Mutational analysis of a nanobody designed against 6-carboxy-5,6,7,8-tetrahydropterin synthase

The target was 6-carboxy-5,6,7,8-tetrahydropterin synthase from Gammaproteobacteria.

Target sequence: MYSIITKVTYEYAHRLMYHQGKCRHVHGHSGEVTVELTASVLNENGFVMDFNDIKTPLKQWINEHWDHAYLANRHDPLLPTLQANGMKIFIFDAEPSAEVMAAFLYWKINDFITRPEVRVKRVTVRETCTGSASYEPEHH

Starting nanobody, numbered sequentially along the chain: QVQLQESGGGLVQAGGSLRLSCVASGRPFSGSISVWFRQAPGKERKFVAAIFGEDISYAESVKGRFTISRDNAKNTVHLQMNSLKPEDTAVYYCHSYLFSTLKHYWGKGTQVTVSS

Co-folded model of the target and the binder:
């Protein structure tokens, strides 16, 4: 089993509407996502996958959707005001915690994988101020 | 207690279609990530499709042929499988990660067999 790791950084704002304490208020982070990919066999160039073949589309997707965006729960009452003012928004069907962000990216990254031998092993979302959360599905 | 039950599998000729359903009991699919996996005999379980809110992802091998969808009123996730190929033969599993419980849930699977 072979593995590679790539990282992308971005700036975002969010809030966790139902949490006690400071996180219920809008606040921002310099975020970092770390993606680990694995494969059982290497390609003809001796790679799991060329780093640029995963990093480039991942960075492009993050730049388009999360970077400089407000990450929001679909039920966030701030959404109509932010949308009316033309703010960049990304909507989740849950609280936009680091855990939810990691789980979302874990499955989204499959859109960028073009080899059947390559799997997403783990996604880690780091909030430089508060720590990190990782997601990988339970194995059966 | 959350339970997932798949249905809609069966035998179909190559080029045919099937529609899989996964019904959840105990908790709604809203606020979850729902995923279809498949496992061919002697192989590892592989990702097929995922849905989270309005965001959808597919494995490369099924893009353009399979469509995942969710019906929150019926608490059901579907996988519409068109243009089926013999290599799509597998047991298909419904999986859900619920953010309200922070737990993973698996169905028992449904067999799909595509004959040439």
């Amino acid at each position: 089993m072979y593995s590679i790791i790539t990282k992308v950084t971005y700036e975002y704002a969010h809030r966790l509407m139902y949490h006690q304490g400071k996180c219920r208020h809008v606040h921002g982070h310099s975020g970092e996502v770390t993606v680990e990919l694995t494969a059982s066999v290497l390609n003809e160039n001796g790679f799991v996958m060329d780093f640029n073949d995963i990093k480039t589309p991942l960075k492009q997707w993050i730049n388009e959707h999360w970077d400089h965006a407000y990450l929001a729960n679909r039920h966030d009452p701030l959404l109509p005001t932010l949308q009316a003012n033309g703010m960049k928004i990304f909507i989740f069907d849950a609280e936009p915690s680091a855990e939810v962000m990691a789980a979302f990216l874990y499955w989204k990254i499959n859109d960028f994988i073009t080899r059947p031998e390559v799997r997403v092993k783990r996604v880690t979302v780091r909030e430089t101020c508060t720590g990190s959360a990782s997601y990988e599905p339970e194995h059966h | 207690q959350v339970q997932l039950q798949e249905s809609g599998g069966g035998l179909v000729q190559a080029g045919g279609s099937l529609r899989l359903s996964c019904v959840a009991s105990g908790r709604p699919f809203s606020g979850s990530i729902s995923v279809w996996f498949r496992q061919a005999p002697g192989k590892e379980r592989k990702f097929v499709a995922a849905i989270f809110g309005e965001d959808i992802s597919y494995a490369e091998s099924v893009k353009g042929r399979f469509t995942i969808s969710r019906d929150n009123a019926k608490n059901t996730v579907h996988l519409q499988m068109n243009s089926l190929k013999p290599e799509d033969t597998a047991v298909y599993y419904c999986h859900s990660y619920l953010f309200s419980t922070l737990k993973h849930y698996w169905g028992k699977g449904t067999q799909v067999t595509v004959s040439s």

All structures and binding outcomes described here were computed, not measured.

(1) The first mutant carried D55S and I56L in CDR2. Nanobody Asp55 had packed against target Phe104 and formed a salt bridge with target Lys108, while Ile56 only grazed target Lys108 and Asp111. The pair was predicted to be neutral and was not kept. Ser55 retained the packing and hydrogen-bonded to Lys108, as did the Leu56 backbone, which may have offset the lost salt bridge.

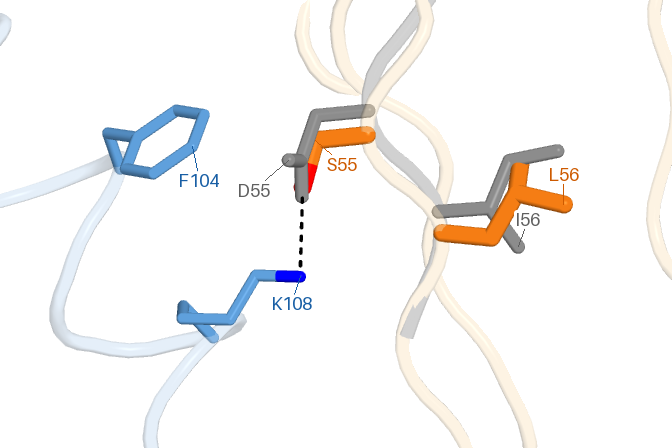
D55S and I56L beside target Phe104 and Lys108, with old side chains gray, new ones orange and target residues blue. The close-ups each come from a single predicted structure, whose polar contacts are dashed; the text follows the consensus of the predictions, so the two can differ.

(2) I33E in CDR1 was combined with H104Q in CDR3. Ile33 had rested on target Ala103 and Trp107, and His104 on target Tyr135, Pro137 and Glu138. This mutant ranked far lower than the starting design. No reliable binding mode emerged, plausibly because a carboxylate is costly to bury against a nonpolar surface, although Gln104 may have contributed.

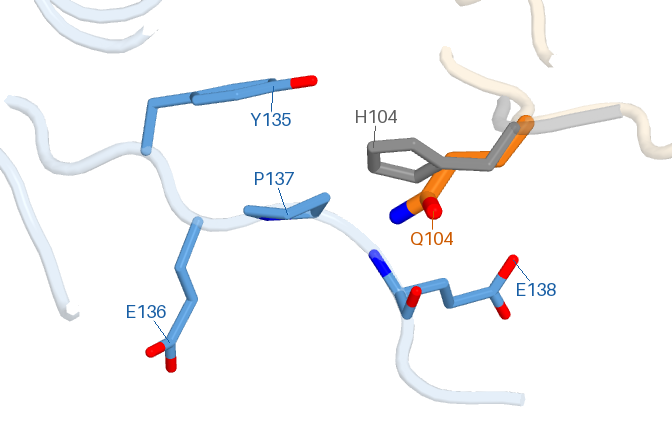
H104Q, overlaid on the starting pose, near target Tyr135, Glu136, Pro137 and Glu138.

(3) S30G, G53A and Y97G altered each CDR in turn. Ser30 and Gly53 had brushed target Asp93, Gly53 also neared target Arg74, and Tyr97 had packed against target Tyr135. The calculation strongly disfavored the combination and could not place the nanobody with confidence. Removing the ring at 97 was one possible cause, and changing loop flexibility by moving glycines was another.

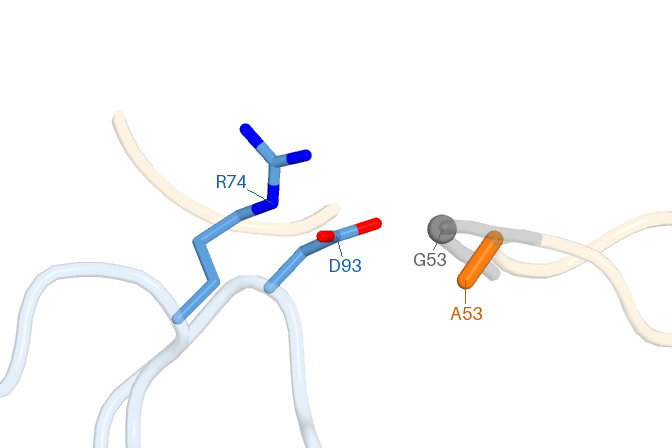
G53A near target Arg74 and Asp93.

(4) E54D and I56T in CDR2 accompanied Y97H in CDR3. Glu54 had scarcely touched target Arg74, Ile56 lay loosely by target Lys108 and Asp111, and Tyr97 met target Tyr135. The modelled interaction became much stronger, and this mutant became the current lead. Asp54 formed a salt bridge with Arg74, the Thr56 backbone hydrogen-bonded to Lys108, and His97 preserved the ring packing. Nanobody Ser57 and Lys63 gained packing on Lys108 and Asp111 respectively, while nanobody His104 left target Pro137. The shorter acid may have been better placed to meet the arginine, but no mutation was tested alone.

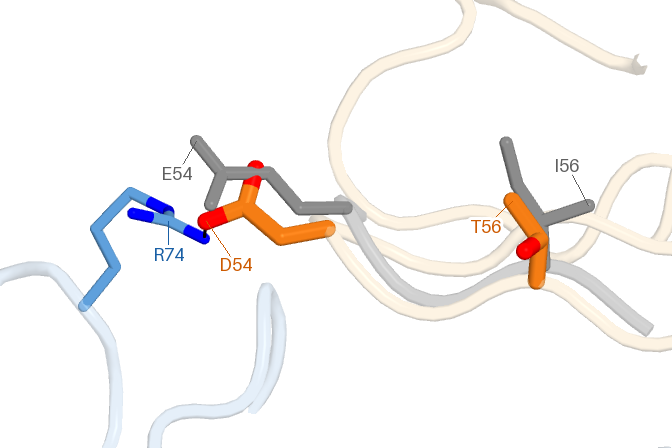
I56T and E54D, shown with target Arg74.

(5) D54S and H97F replaced the aspartate paired with target Arg74 and the histidine lying on target Tyr135. Together they were predicted to be highly deleterious relative to the current lead. Phe97 still packed on Tyr135, but Ser54 made no lasting contact, and nanobody Ser57 slipped off target Lys108. This suggested that the salt bridge mattered, without excluding a preference for histidine at 97.

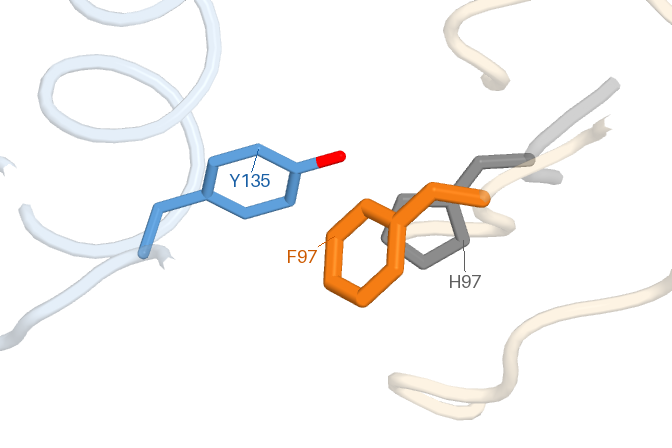
H97F beside target Tyr135.

(6) G31I in CDR1 was paired with F52W in CDR2. Gly31 had only skimmed target Asp93, whereas Phe52 was nestled among target Phe92, Asp93, Ala94, Val100 and Phe104. The mutant ranked far below the current lead, with no dependable pose. An indole may have been too large for the site that held phenylalanine, or isoleucine may have strained a loop shaped around glycine.

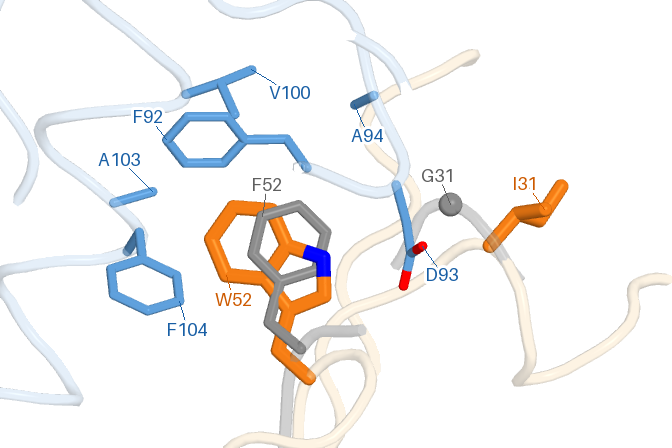
F52W and G31I with target Phe92, Asp93, Ala94, Val100, Ala103 and Phe104.

(7) G31Q and V35I both fell in CDR1, where Gly31 bordered target Asp93 and Val35 packed on target Trp107. The change was predicted to be very harmful, and the binding mode became uncertain. Both replacements of Gly31 had now coincided with such a result, hinting at little room there, although the extra methylene at 35 could also have crowded the tryptophan.

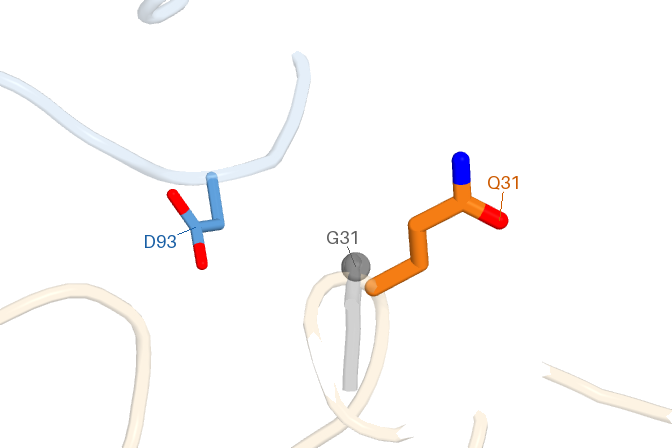
G31Q, overlaid on the current lead's pose, near target Asp93.

(8) K103R and H104D changed neighboring CDR3 residues. Lys103 had no persistent contact, and His104 packed against target Glu138. The calculation favored this mutant, which became the current lead. Arg103 likewise made no steady contact, but Asp104 kept the packing and added a hydrogen bond to the Glu138 backbone. That bond may have outweighed the repulsion between the two acids, perhaps eased by the adjacent arginine.

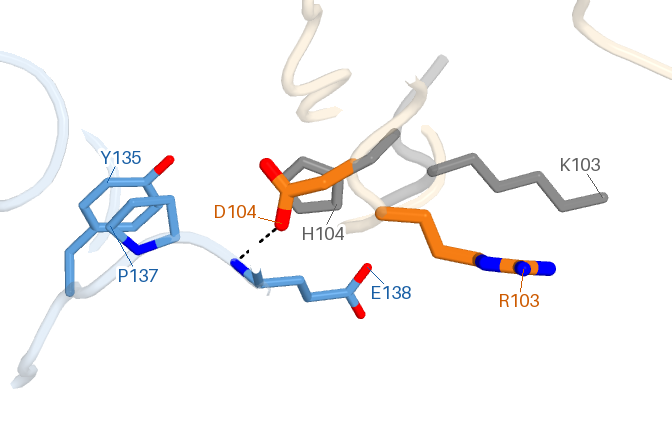
H104D and K103R near target Tyr135, Pro137 and Glu138.

(9) S57G and Y58I in CDR2 were joined by D104P in CDR3. Ser57 had hydrogen-bonded to the backbone of target Trp107 and packed on target Lys108, the Tyr58 backbone had bonded to target Asp111, and Asp104 had engaged target Glu138. The modelled interaction was far weaker, and no trustworthy pose was found. Glycine and proline both removed hydrogen-bonding side chains and could have distorted their loops, so the cause remained unresolved.

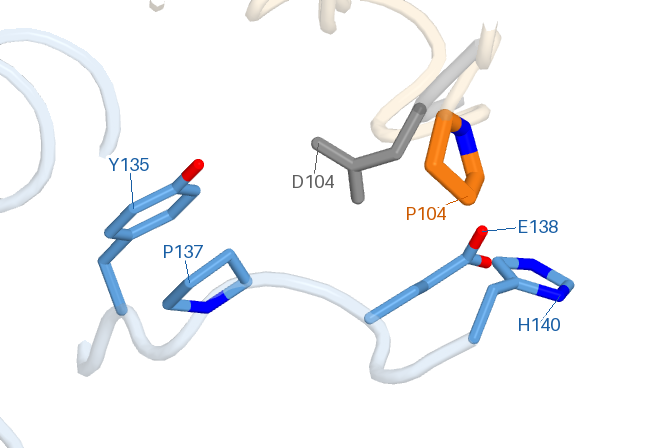
D104P, overlaid on the current lead's pose, near target Tyr135, Pro137, Glu138 and His140.

(10) A50Y and S57Y placed tyrosines in CDR2. Ala50 had packed on target Trp107, and Ser57 had contacted that residue's backbone and target Lys108. The pair was strongly disfavored by the calculation. The complex could not be modelled confidently, probably because two rigid rings overfilled the space against the target helix.

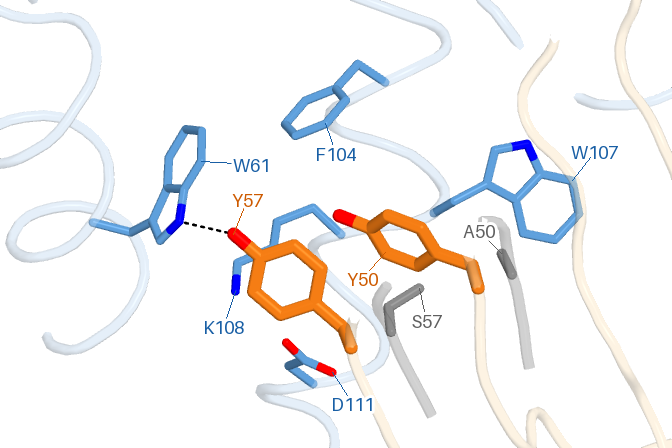
S57Y and A50Y with target Trp61, Phe104, Trp107, Lys108 and Asp111.

(11) T56Y and Y58K changed CDR2 residues whose backbones hydrogen-bonded to target Lys108 and Asp111, respectively. The mutant ranked lower than the current lead. Both bonds survived, as main-chain bonds can when side chains change, and nanobody Asp55 and Ser57 even gained packing on Lys108 and Asp111. The contacts therefore did not explain the decline.

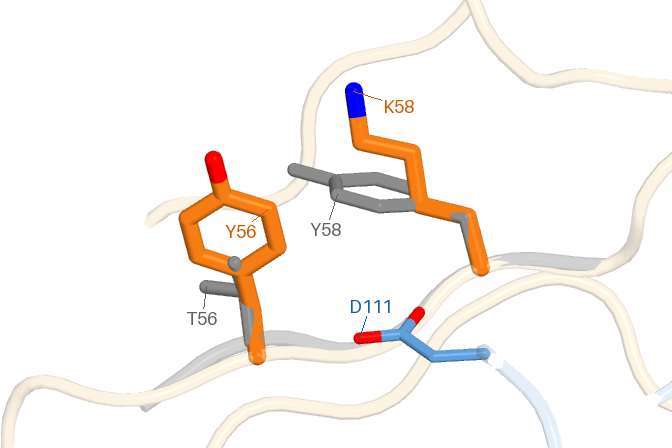
T56Y and Y58K, shown with target Asp111.

(12) V35M, Y58H and D104H spanned the three CDRs. Val35 had touched target Trp107, the Tyr58 backbone had bonded to target Asp111, and Asp104 had bonded to target Glu138. These mutations were predicted to be severely deleterious, leaving no credible pose. Histidine at 104 had been compatible with earlier poses, and position 58 had been seen to act through its backbone, so suspicion fell mainly on a longer side chain at 35 crowding Trp107.

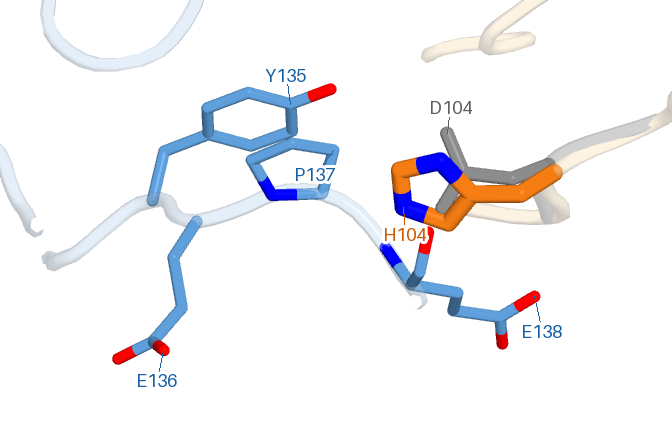
D104H, overlaid on the current lead's pose, near target Tyr135, Glu136, Pro137 and Glu138.

(13) L98F and L102R replaced two CDR3 leucines, neither in steady contact with the target. The pair was predicted to be beneficial and was carried forward as the current lead. Neither new residue made steady contact either, so any effect was presumably indirect, perhaps through loop shape or charge. In this model, nanobody Arg103 formed a salt bridge with target Glu138, and nanobody Asp104 hydrogen-bonded to target Tyr135.

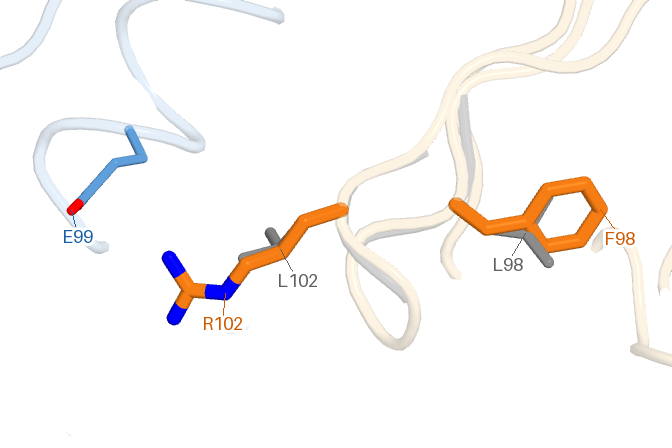
L102R and L98F, shown with target Glu99.

(14) S57Y in CDR2 was combined with D104R in CDR3. Ser57 had bonded to the backbone of target Trp107 and packed on target Lys108, while Asp104 had hydrogen-bonded to target Tyr135 and Glu138. The modelled interaction weakened sharply. Tyr57 packed on Trp107 and Lys108 without the hydrogen bond, and nanobody Asp55 and Thr56 lost their polar links to Lys108, as did nanobody Lys46 to target Pro116. Arg104 packed on Tyr135 and Glu138 and bonded to the backbones of target Glu136 and Pro137, and nanobody Arg102 paired with target Glu99. These gains apparently could not repay the disruption of CDR2, which the bulky tyrosine may have caused.

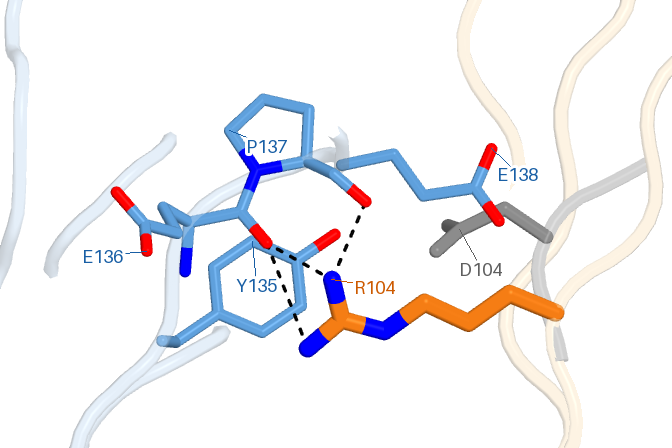
D104R near target Tyr135, Glu136, Pro137 and Glu138.

(15) P28T changed a CDR1 residue with no stable contact, and D55Q changed the CDR2 aspartate that touched target Phe104 and paired with target Lys108. The mutations were predicted to be harmless, but the current lead was retained. Thr28 remained uninvolved, while Gln55 gave up the salt bridge and packed on target Phe90 as well as Phe104. As with serine, the charge at 55 appeared replaceable.

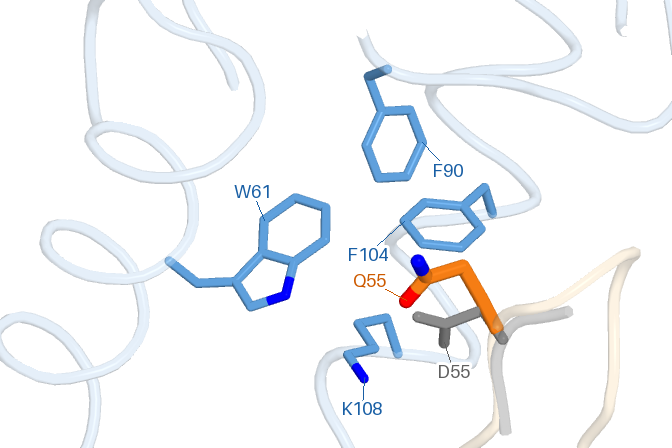
D55Q with target Trp61, Phe90, Phe104 and Lys108.

(16) A50M and Y58Q altered CDR2, where Ala50 lay on target Trp107 and the Tyr58 backbone bonded to target Asp111. The mutant ranked about level with the current lead and was not adopted. Met50 reached target Phe104, Trp107 and Lys108, and Gln58 kept the backbone bond. Nanobody Gly31 and Phe52 gained contacts with target Asp93 and Ala94, respectively, but nanobody Asp55 lost its salt bridge. Flexible methionine evidently fitted where tyrosine may not have, with gains and losses seemingly cancelling.

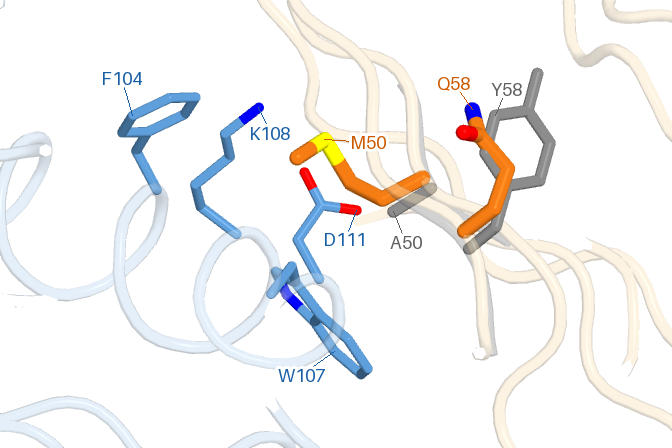
A50M and Y58Q with target Phe104, Trp107, Lys108 and Asp111.

The best design overall was mutant 13, which carried E54D, I56T, Y97H, L98F, L102R, K103R and H104D. It ranked far higher than the starting nanobody, and its interface was predicted with confidence.

Final sequence: QVQLQESGGGLVQAGGSLRLSCVASGRPFSGSISVWFRQAPGKERKFVAAIFGDDTSYAESVKGRFTISRDNAKNTVHLQMNSLKPEDTAVYYCHSHFFSTRRDYWGKGTQVTVSS

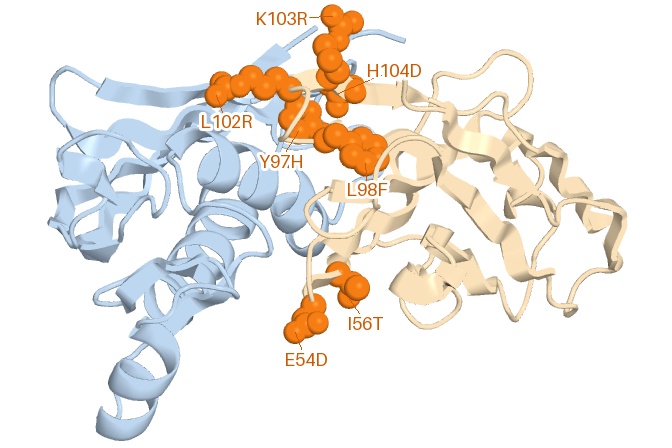
The final complex, with the target pale blue, the nanobody pale orange and side chains differing from the start as orange spheres.

The predictions favored a close-fitting nonpolar core on the target helix. Nanobody Ile33, Val35, Phe37, Phe47 and Ala50 surrounded target Trp107, while nanobody Phe52 and Phe99 covered the patch around target Val100, Ala103 and Phe104. Polar contacts bordered this core: a short acid at nanobody position 54 for target Arg74, a small hydrogen-bonding residue at 57 for the Trp107 backbone, and main-chain bonds from 56 and 58 to target Lys108 and Asp111. Framework Glu44 and Arg70 paired with target Arg119 and Asp93. In CDR3, the preferred designs held histidine at 97 against target Tyr135, with Arg103 and Asp104 at target Glu138. Position 55 tolerated uncharged polar residues, and 50 accepted methionine.

Although each was tested only alongside other mutations, the calculations advised against charge at nanobody position 33, added bulk at 31, 35 and 52, tyrosine at 57, and removal of the acid at 54 or the ring at 97.